# Shaping a nanobody against an SRPBCC family protein

The starting design was a 118-residue nanobody that set all three CDR loops, and a little framework, against an SRPBCC family protein from Bacteroidota. Every structure here is a computer model, and every statement about binding comes from a prediction of the interface, not a measurement.

Target sequence: MNLSSNEIQINASDEIIFKTLSNCNNFKQYAPEVSNWTSTEDSCNFSIQGIGDVEMHISEKDPFSLIVFHIKNHQIKSFVISFTIKNNHQSSFLIGHSKVEVPFFLAQMIKPPLQKFLNTLVERIKDVVENNAITTSS

Starting nanobody: EVQLVESGGGLVQAGGSLRLSCAASGSNLVIVLSRWYRQAPGKQRELVASINFFGSTEYVDSVKGRFTISRDNAENTLYLQMNSLKPEDTAVYYCWDQILLTDRGDYWGQGTQVTVSS

Predicted structure:
């Protein structure tokens, strides 16, 4: 099952977005309600009630255009999220892509919330990247 | 602001049926766990049914075989189909959702009254 987010414009350079996404220590900002958070630059682990334990690691970095995450969960055989960043002069476009393998009978339950997740995630990344510039300047 | 709004409660005769609904307001909500709770007069709020992200359900023993929880993930609407209702099912029913990528994480509805007469 392959899904893509909306393409969104972020008022930041591709380099800033790439560096932000390339550090897993930054990811708790996107979902502060998760529990049992631990992270390194290239990996993180956390728990979501209703989903279970999640392990995520960066498997590919192609500066400043692509970051690939492999995600592990006990209910999902394979889960990959990637971000594509395109330069647009003084701003950038961001798209999230996911490739997920689930038992066929789960696909109907997972597709709508996974699509909503991708769209919400790229919007949250936009908010964090754009607001961090404001926060660090004070 | 995410708000949960229950509907479908009311007065019903014993042996009858009701379908409760809980609509979550907002766009792009990622609901990962949903529950129905109920509170009878003079009692503590109790879990009735739950449904997780993968569609796995759990029920309190007193409602198994009579109540069915379901969720429309496209419309962010939670349902409780209540069949073979008994006077002891009389309570205020509350929905609860856990939602990812929000600052609060979990949300309660205001409740809907279910009254089962003998």
């Amino acid at each position: 099952m392959n899904l893509s987010s909306n393409e969104i414009q972020i008022n930041a350079s591709d380099e800033i977005i790439f560096k932000t996404l390339s550090n897993c220590n930054n990811f708790k900002q996107y979902a502060p309600e998760v529990s049992n958070w631990t992270s390194t630059e290239d990996s993180c682990n956390f728990s979501i009630q209703g989903i279970g334990d999640v392990e995520m690691h960066i498997s590919e970095k192609d500066p400043f255009s692509l970051i690939v995450f492999h995600i592990k969960n006990h209910q999902i055989k394979s889960f990959v999220i990637s971000f594509t960043i395109k330069n647009n002069h003084q701003s950038s476009f961001l798209i999230g892509h996911s490739k997920v393998e689930v038992p066929f009978f789960l696909a109907q339950m997972i597709k709508p919330p996974l699509q909503k997740f991708l769209n919400t995630l790229v919007e949250r990344i936009k908010d964090v990247v754009e607001n961090n510039a404001i926060t660090t300047s004070s | 602001e995410v708000q949960l709004v229950e509907s479908g409660g009311g007065l019903v005769q014993a042996g009858g049926s009701l379908r409760l609904s809980c609509a979550a307001s907002g766009s792009n909500l990622v609901i990962v766990l949903s529950r129905w709770y109920r509170q009878a007069p003079g009692k503590q709020r109790e879990l009735v049914a739950s449904i997780n992200f993968f569609g796995s359900t759990e029920y309190v023993d007193s409602v198994k075989g009579r109540f069915t929880i379901s969720r429309d993930n496209a419309e962010n609407t939670l349902y409780l189909q209540m069949n073979s209702l008994k006077p002891e099912d009389t309570a205020v029913y509350y929905c609860w959702d856990q939602i990812l990528l929000t600052d609060r994480g979990d949300y309660w509805g205001q409740g809907t009254q279910v009254t089962v007469s003998s």

Numbering runs sequentially along each chain, without an antibody scheme. The nanobody's V32, L33, N52 and F53 gathered around the target's I48 to I51, a short turn between strand residues, and its F54 reached the target's Q75, I76 and L106. The nanobody's N28, V30 and framework N73 and N76 lay along the helical target surface from M109 to T120, while CDR3 met the target's A31, E33 and R124.

Each candidate was built on the current lead, the best design up to that point. Replacements always refer to the nanobody.

## Around the target's I48 to I51 turn

The first candidate combined V32T, F53Y and G105A. V32 had rested on the target's I48 and I51, and G105 had only grazed its E33. F53 had shared a backbone hydrogen bond with the target's G50 while its ring lay against I51, I110 and P113. Computed binding went down sharply, and the model found no reliable pose. Both V32T and F53Y put hydroxyls near greasy surfaces, but this candidate could not separate the replacements' effects.

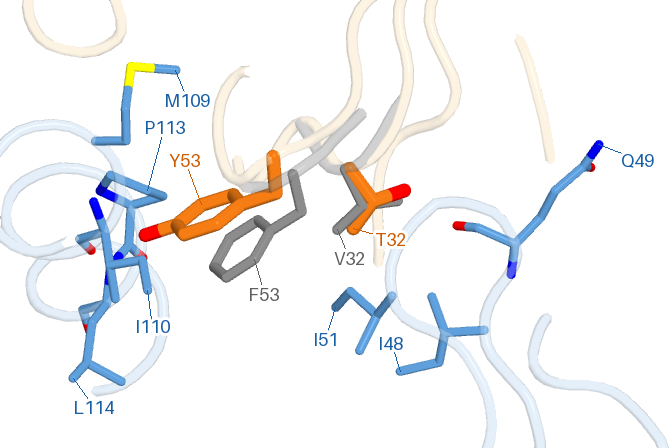
V32T and F53Y overlaid on the lead's pose near the target's I48, I51, I110 and P113, with old side chains gray, new ones orange and target residues blue. These views use one predicted model apiece and draw its polar contacts as dashes; a bond that most other predictions lack is treated as absent in the text.

Next came N52P, F54W and G105A. N52 had touched the target's G50, F54 had nestled among its I51, Q75, I76 and L106, and G105 had been at the fringe. This was a far poorer predicted binder, with no convincing placement. Proline may have strained CDR2, or tryptophan may have been too large for the site.

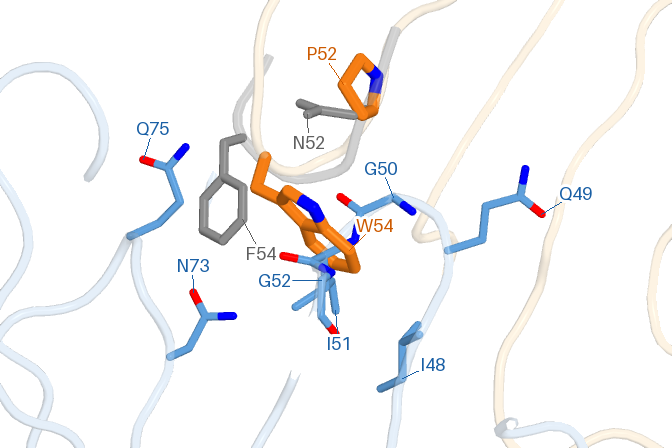
N52P and F54W overlaid on the lead's pose beside the target's G50, I51 and Q75.

V32I and F53L changed two residues that shared the target's I51, with the valine also reaching I48 and the phenylalanine G50, I110 and P113. Predicted binding was weaker. The new I32 touched only the target's I51, L53 kept only P113 and lost the backbone bond to G50, and the nanobody's F54 left the target's L106. The altered shapes apparently fitted the turn less closely, despite staying hydrophobic.

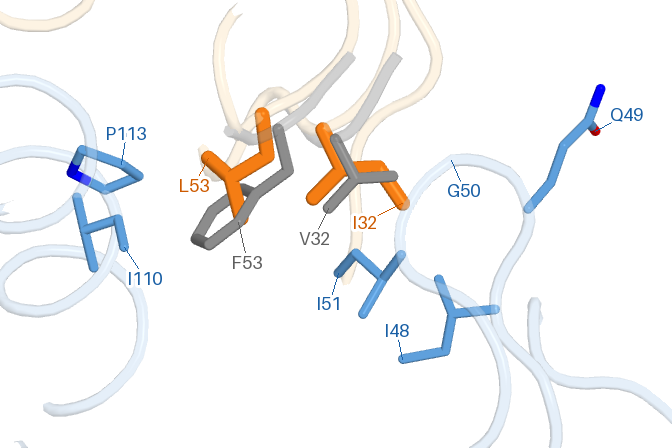
V32I and F53L beside the target's I48, G50, I51, I110 and P113.

Another candidate paired F54Y, at the ring lying between the target's I51 and L106, with L100Q, at a CDR3 leucine that leaned on the target's E33 and I48. The pair was predicted to diminish binding greatly, and no dependable pose emerged. Each replacement brought a polar group toward hydrophobic surface, so either could have been responsible.

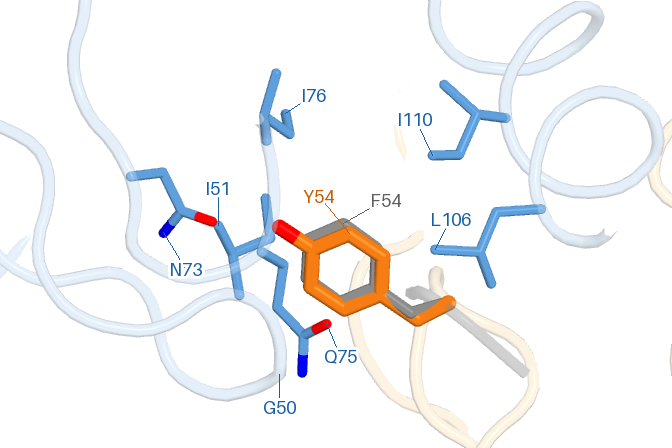
F54Y overlaid on the lead's pose among the target's I51, Q75, I76 and L106.

## CDR3 beside the target's R124

T102S and D103G trimmed CDR3. T102 had brushed the target's E33 and R124, and D103 had formed a salt bridge with that arginine. Computed binding went up, and this candidate became the current lead. Neither new residue held a steady contact, but the nanobody's L100 traded the target's E33 for F117. A more flexible loop may have let the leucine settle against a better-suited partner. The salt bridge was dispensable in the model, as exposed ones often are.

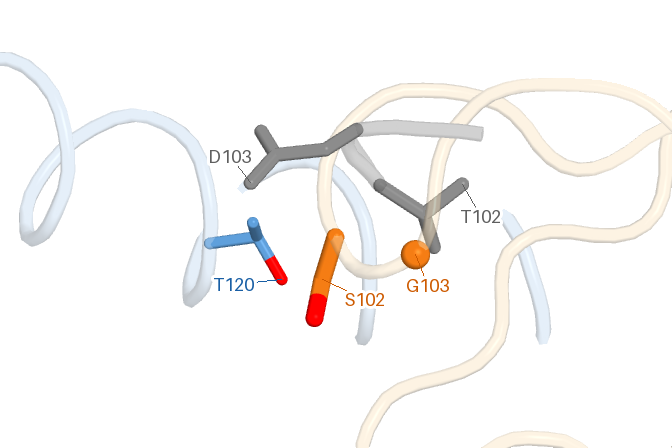
T102S and D103G near the target's T120, with the earlier nanobody overlaid on the new pose.

## The CDR2 rings

F53Y was then tried alone, adding a hydroxyl to the ring that lay against the target's I51, I110 and P113. Predicted binding was much weaker, and the nanobody had no reliable pose. That hydroxyl probably had neither room nor a hydrogen-bonding partner, which could also account for the first candidate's result.

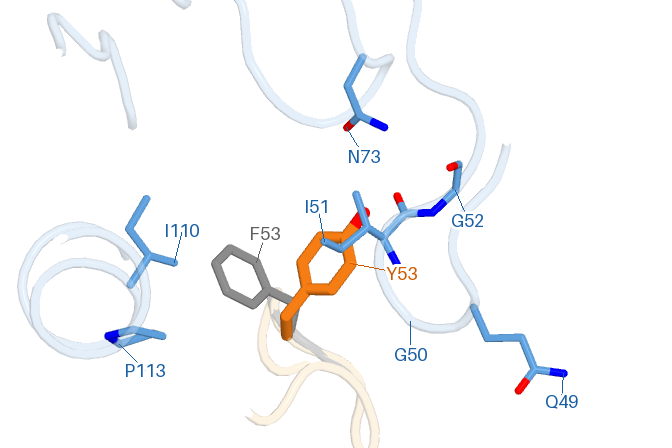
F53Y overlaid on the lead's pose near the target's G50, I51, I110 and P113.

The following candidate joined F53Y to F54L, changing both rings on the target's I51. In the current lead, F54 also touched the target's Q75 and I76. Computed binding again went down steeply, with no settled pose. Since F53Y had done as much alone, this revealed little about leucine at 54.

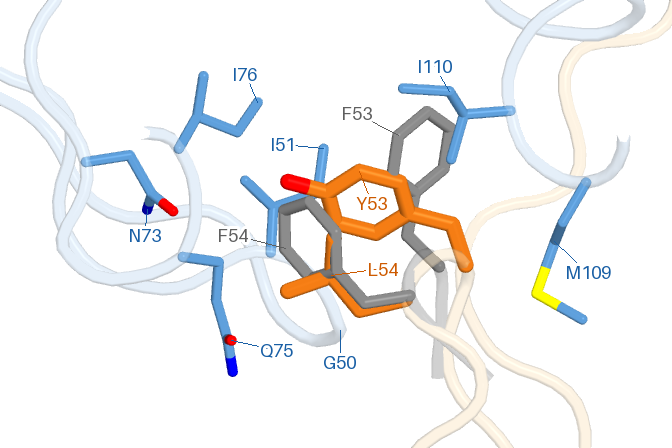
F53Y and F54L overlaid on the lead's pose near the target's I51, Q75, I76 and I110.

## CDR1 and its neighbours

V30F enlarged a valine that sat against the target's K116 and F117. The result was a poorer predicted binder. F30 found no lasting contact. Instead, the nanobody's L29 made a backbone hydrogen bond to the target's K116 and its I31 met P113 and K116, while its framework N73 lost a hydrogen bond to the target's M109 backbone. The ring seemingly did not fit the valine's place, and the loop rearranged.

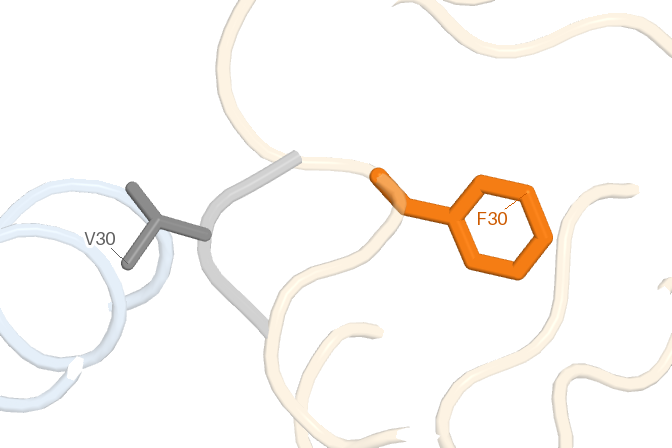
V30F, with the earlier nanobody overlaid on the new pose and no target residue close enough to draw.

N28W, L33E and S102G came together. In the current lead, N28 skimmed the target's K116 and T120, L33 covered its Q49 and G50, and S102 had no regular partner. Predicted binding was far weaker, and no trustworthy pose remained. Pressing a charged glutamate against the turn was a plausible cause, though the other replacements could not be excluded.

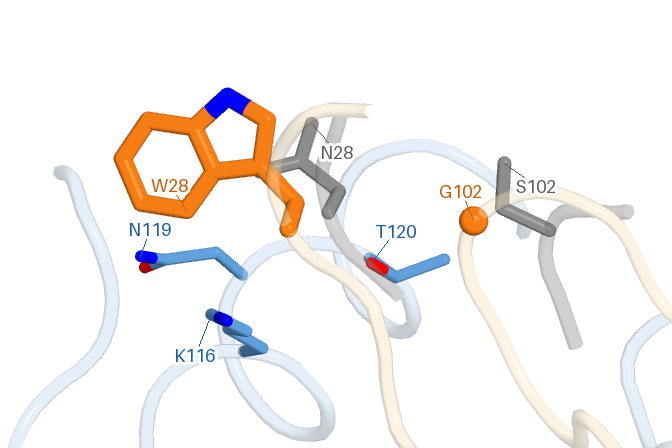
N28W and S102G overlaid on the lead's pose, with the target's K116, N119 and T120.

A further candidate carried V32T, F53I and D106G. V32 had contacted the target's I48 and I51, F53 its G50, I51, I110 and P113, and D106 nothing consistently. Computed binding was essentially unchanged, so the current lead stayed.

T32 kept the valine's contacts and added a hydrogen bond to the target's Q49 backbone. I53 retained only P113 and lost the bond to G50, and G106 stayed clear of the target. Elsewhere, the nanobody's F54 gained the target's I110, its L100 regained E33, and its N73 made a backbone bond to K116. Gains and losses may have cancelled.

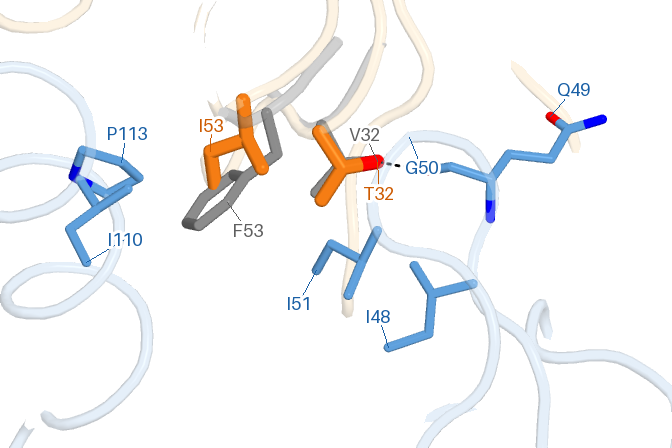
V32T and F53I beside the target's I48, Q49, I51, I110 and P113.

N28T, F54L and L100Q altered one residue in each CDR. N28 had been marginal, whereas F54 touched the target's I51, Q75 and I76, and L100 its I48 and F117. This proved a much poorer predicted binder that could not be placed with confidence. Disturbing two hydrophobic contacts at once was probably too costly, though their shares were unknown.

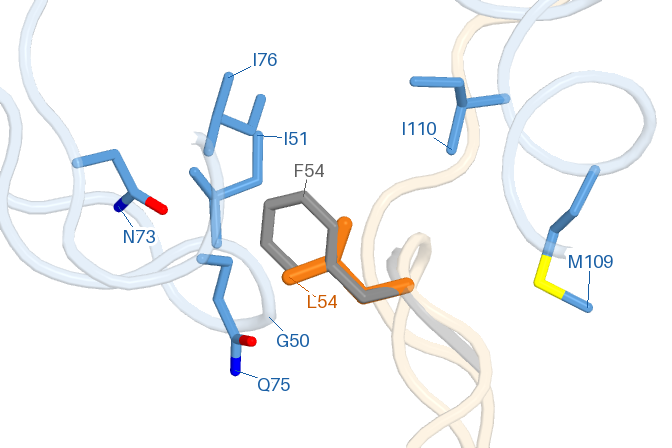
F54L overlaid on the lead's pose near the target's I51, Q75 and I76.

V32T by itself swapped a methyl for a hydroxyl on the valine touching the target's I48 and I51. It was predicted to boost binding and was carried into the current lead. Threonine, nearly the same shape as valine, kept both isoleucine contacts while hydrogen bonding to the target's Q49 backbone. The nanobody's N28 also gained a backbone bond to the target's T120, as did its N73 and A74 to K116. This hydroxyl likely paid off because it had a partner waiting. In hindsight, F53I or D106G had probably offset its benefit in the earlier combination.

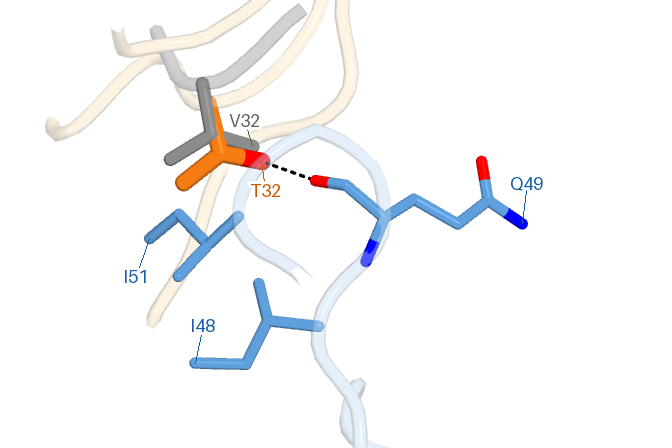
V32T beside the target's I48, Q49 and I51.

V30Y returned to the valine on the target's K116 and F117. Computed binding went down by a wide margin. Y30 on the nanobody did touch the target's P113 and F117, but the newly gained backbone bonds from N28, N73 and A74 disappeared. As with phenylalanine, a bulky ring here appeared to unsettle neighbouring contacts along the helix.

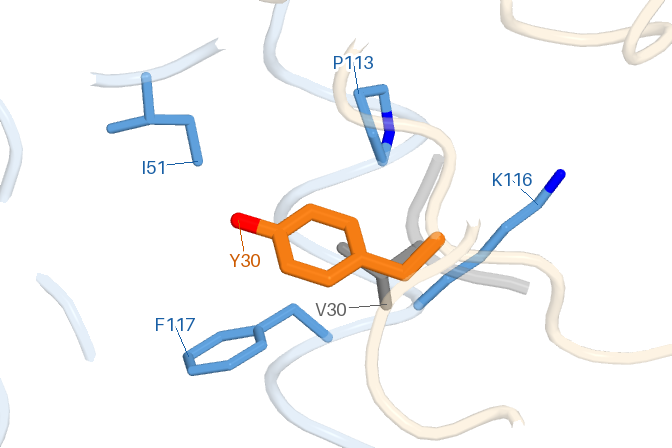
V30Y near the target's I51, P113, K116 and F117.

## Across the helix face and back to CDR2

N28V, L101W and G103W were introduced together. N28 had bonded through its backbone to the target's T120, and G103 likewise to E33. L101 had lain against the target's A31, F117, T120 and L121, with backbone bonds to E33 and R124. Predicted binding was stronger, and all three replacements entered the current lead.

W101 spread over the target's A31, P32, F117, T120, L121 and R124 and hydrogen bonded to the backbone of its Y30. The nanobody's Q98 gained a bond to the target's Q49 backbone and its L100 reached P32, although its N73, A74 and N76 lost their bonds to K116. V28 only grazed the target, and W103 had no steady contact. That made W101, with its broad ring and hydrogen-bonding NH, the likeliest source of the gain, but it was never tested alone.

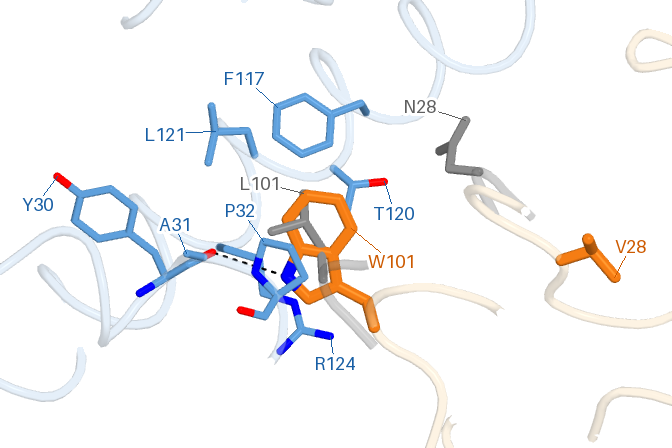
L101W and N28V, with the target's Y30, A31, P32, F117, T120, L121 and R124.

F54V shrank the side chain set among the target's I51, Q75, I76 and L106. On its own, it was predicted to diminish binding severely and left no credible pose. Valine was presumably too short to span those residues, so being hydrophobic was not enough.

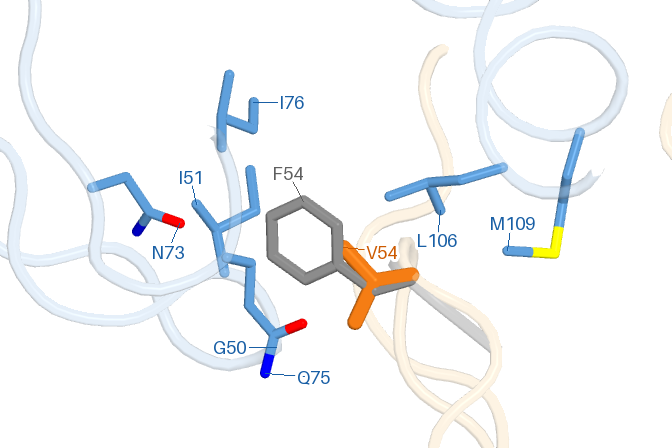
F54V overlaid on the lead's pose among the target's I51, Q75, I76 and L106.

V28W, F54H and W101Y made up another candidate. V28 had been at the edge near the target's K116, F54 in its site by I51 and L106, and W101 across the patch between A31 and R124. Computed binding went down heavily, with no reliable pose. Histidine is smaller and more polar than phenylalanine, and tyrosine lacks tryptophan's ring NH and breadth, but no single cause could be isolated.

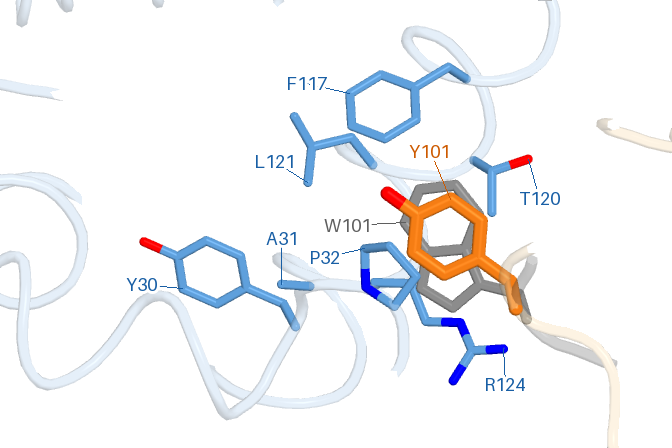
W101Y overlaid on the lead's pose near the target's Y30, A31, P32, F117 and R124.

## What the target wants

The best design overall carried N28V, V32T, L101W, T102S and tryptophan in place of the original D103. It was a far better predicted binder than the start, with a confidently modelled interface.

Final nanobody: EVQLVESGGGLVQAGGSLRLSCAASGSVLVITLSRWYRQAPGKQRELVASINFFGSTEYVDSVKGRFTISRDNAENTLYLQMNSLKPEDTAVYYCWDQILWSWRGDYWGQGTQVTVSS

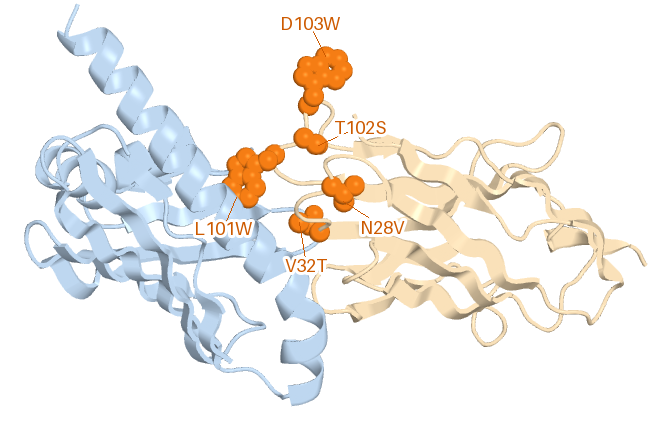
The whole final complex, with the target pale blue, the nanobody pale orange and side chains that differ from the start as orange spheres.

The predictions favor phenylalanine at nanobody positions 53 and 54, on the hydrophobic surface around the target's I51. They favor a compact valine at 30 against the target's K116 and F117, and a threonine at 32 that both touches its isoleucines and bonds to its Q49 backbone. In CDR3, the preferred design had leucine at 100 and tryptophan at 101 covering the target's P32 and F117, with no need for a salt bridge to R124.

The clearest things to avoid, on these predictions, are aromatic rings at nanobody position 30, tyrosine at 53 and valine at 54. Other replacements at 54, along with proline at 52, glutamate at 33 and glutamine at 100, fared badly only in combinations and remain suspects. Overall, the models favor closely fitted hydrophobic side chains, with polar groups placed where the target's backbone can meet them.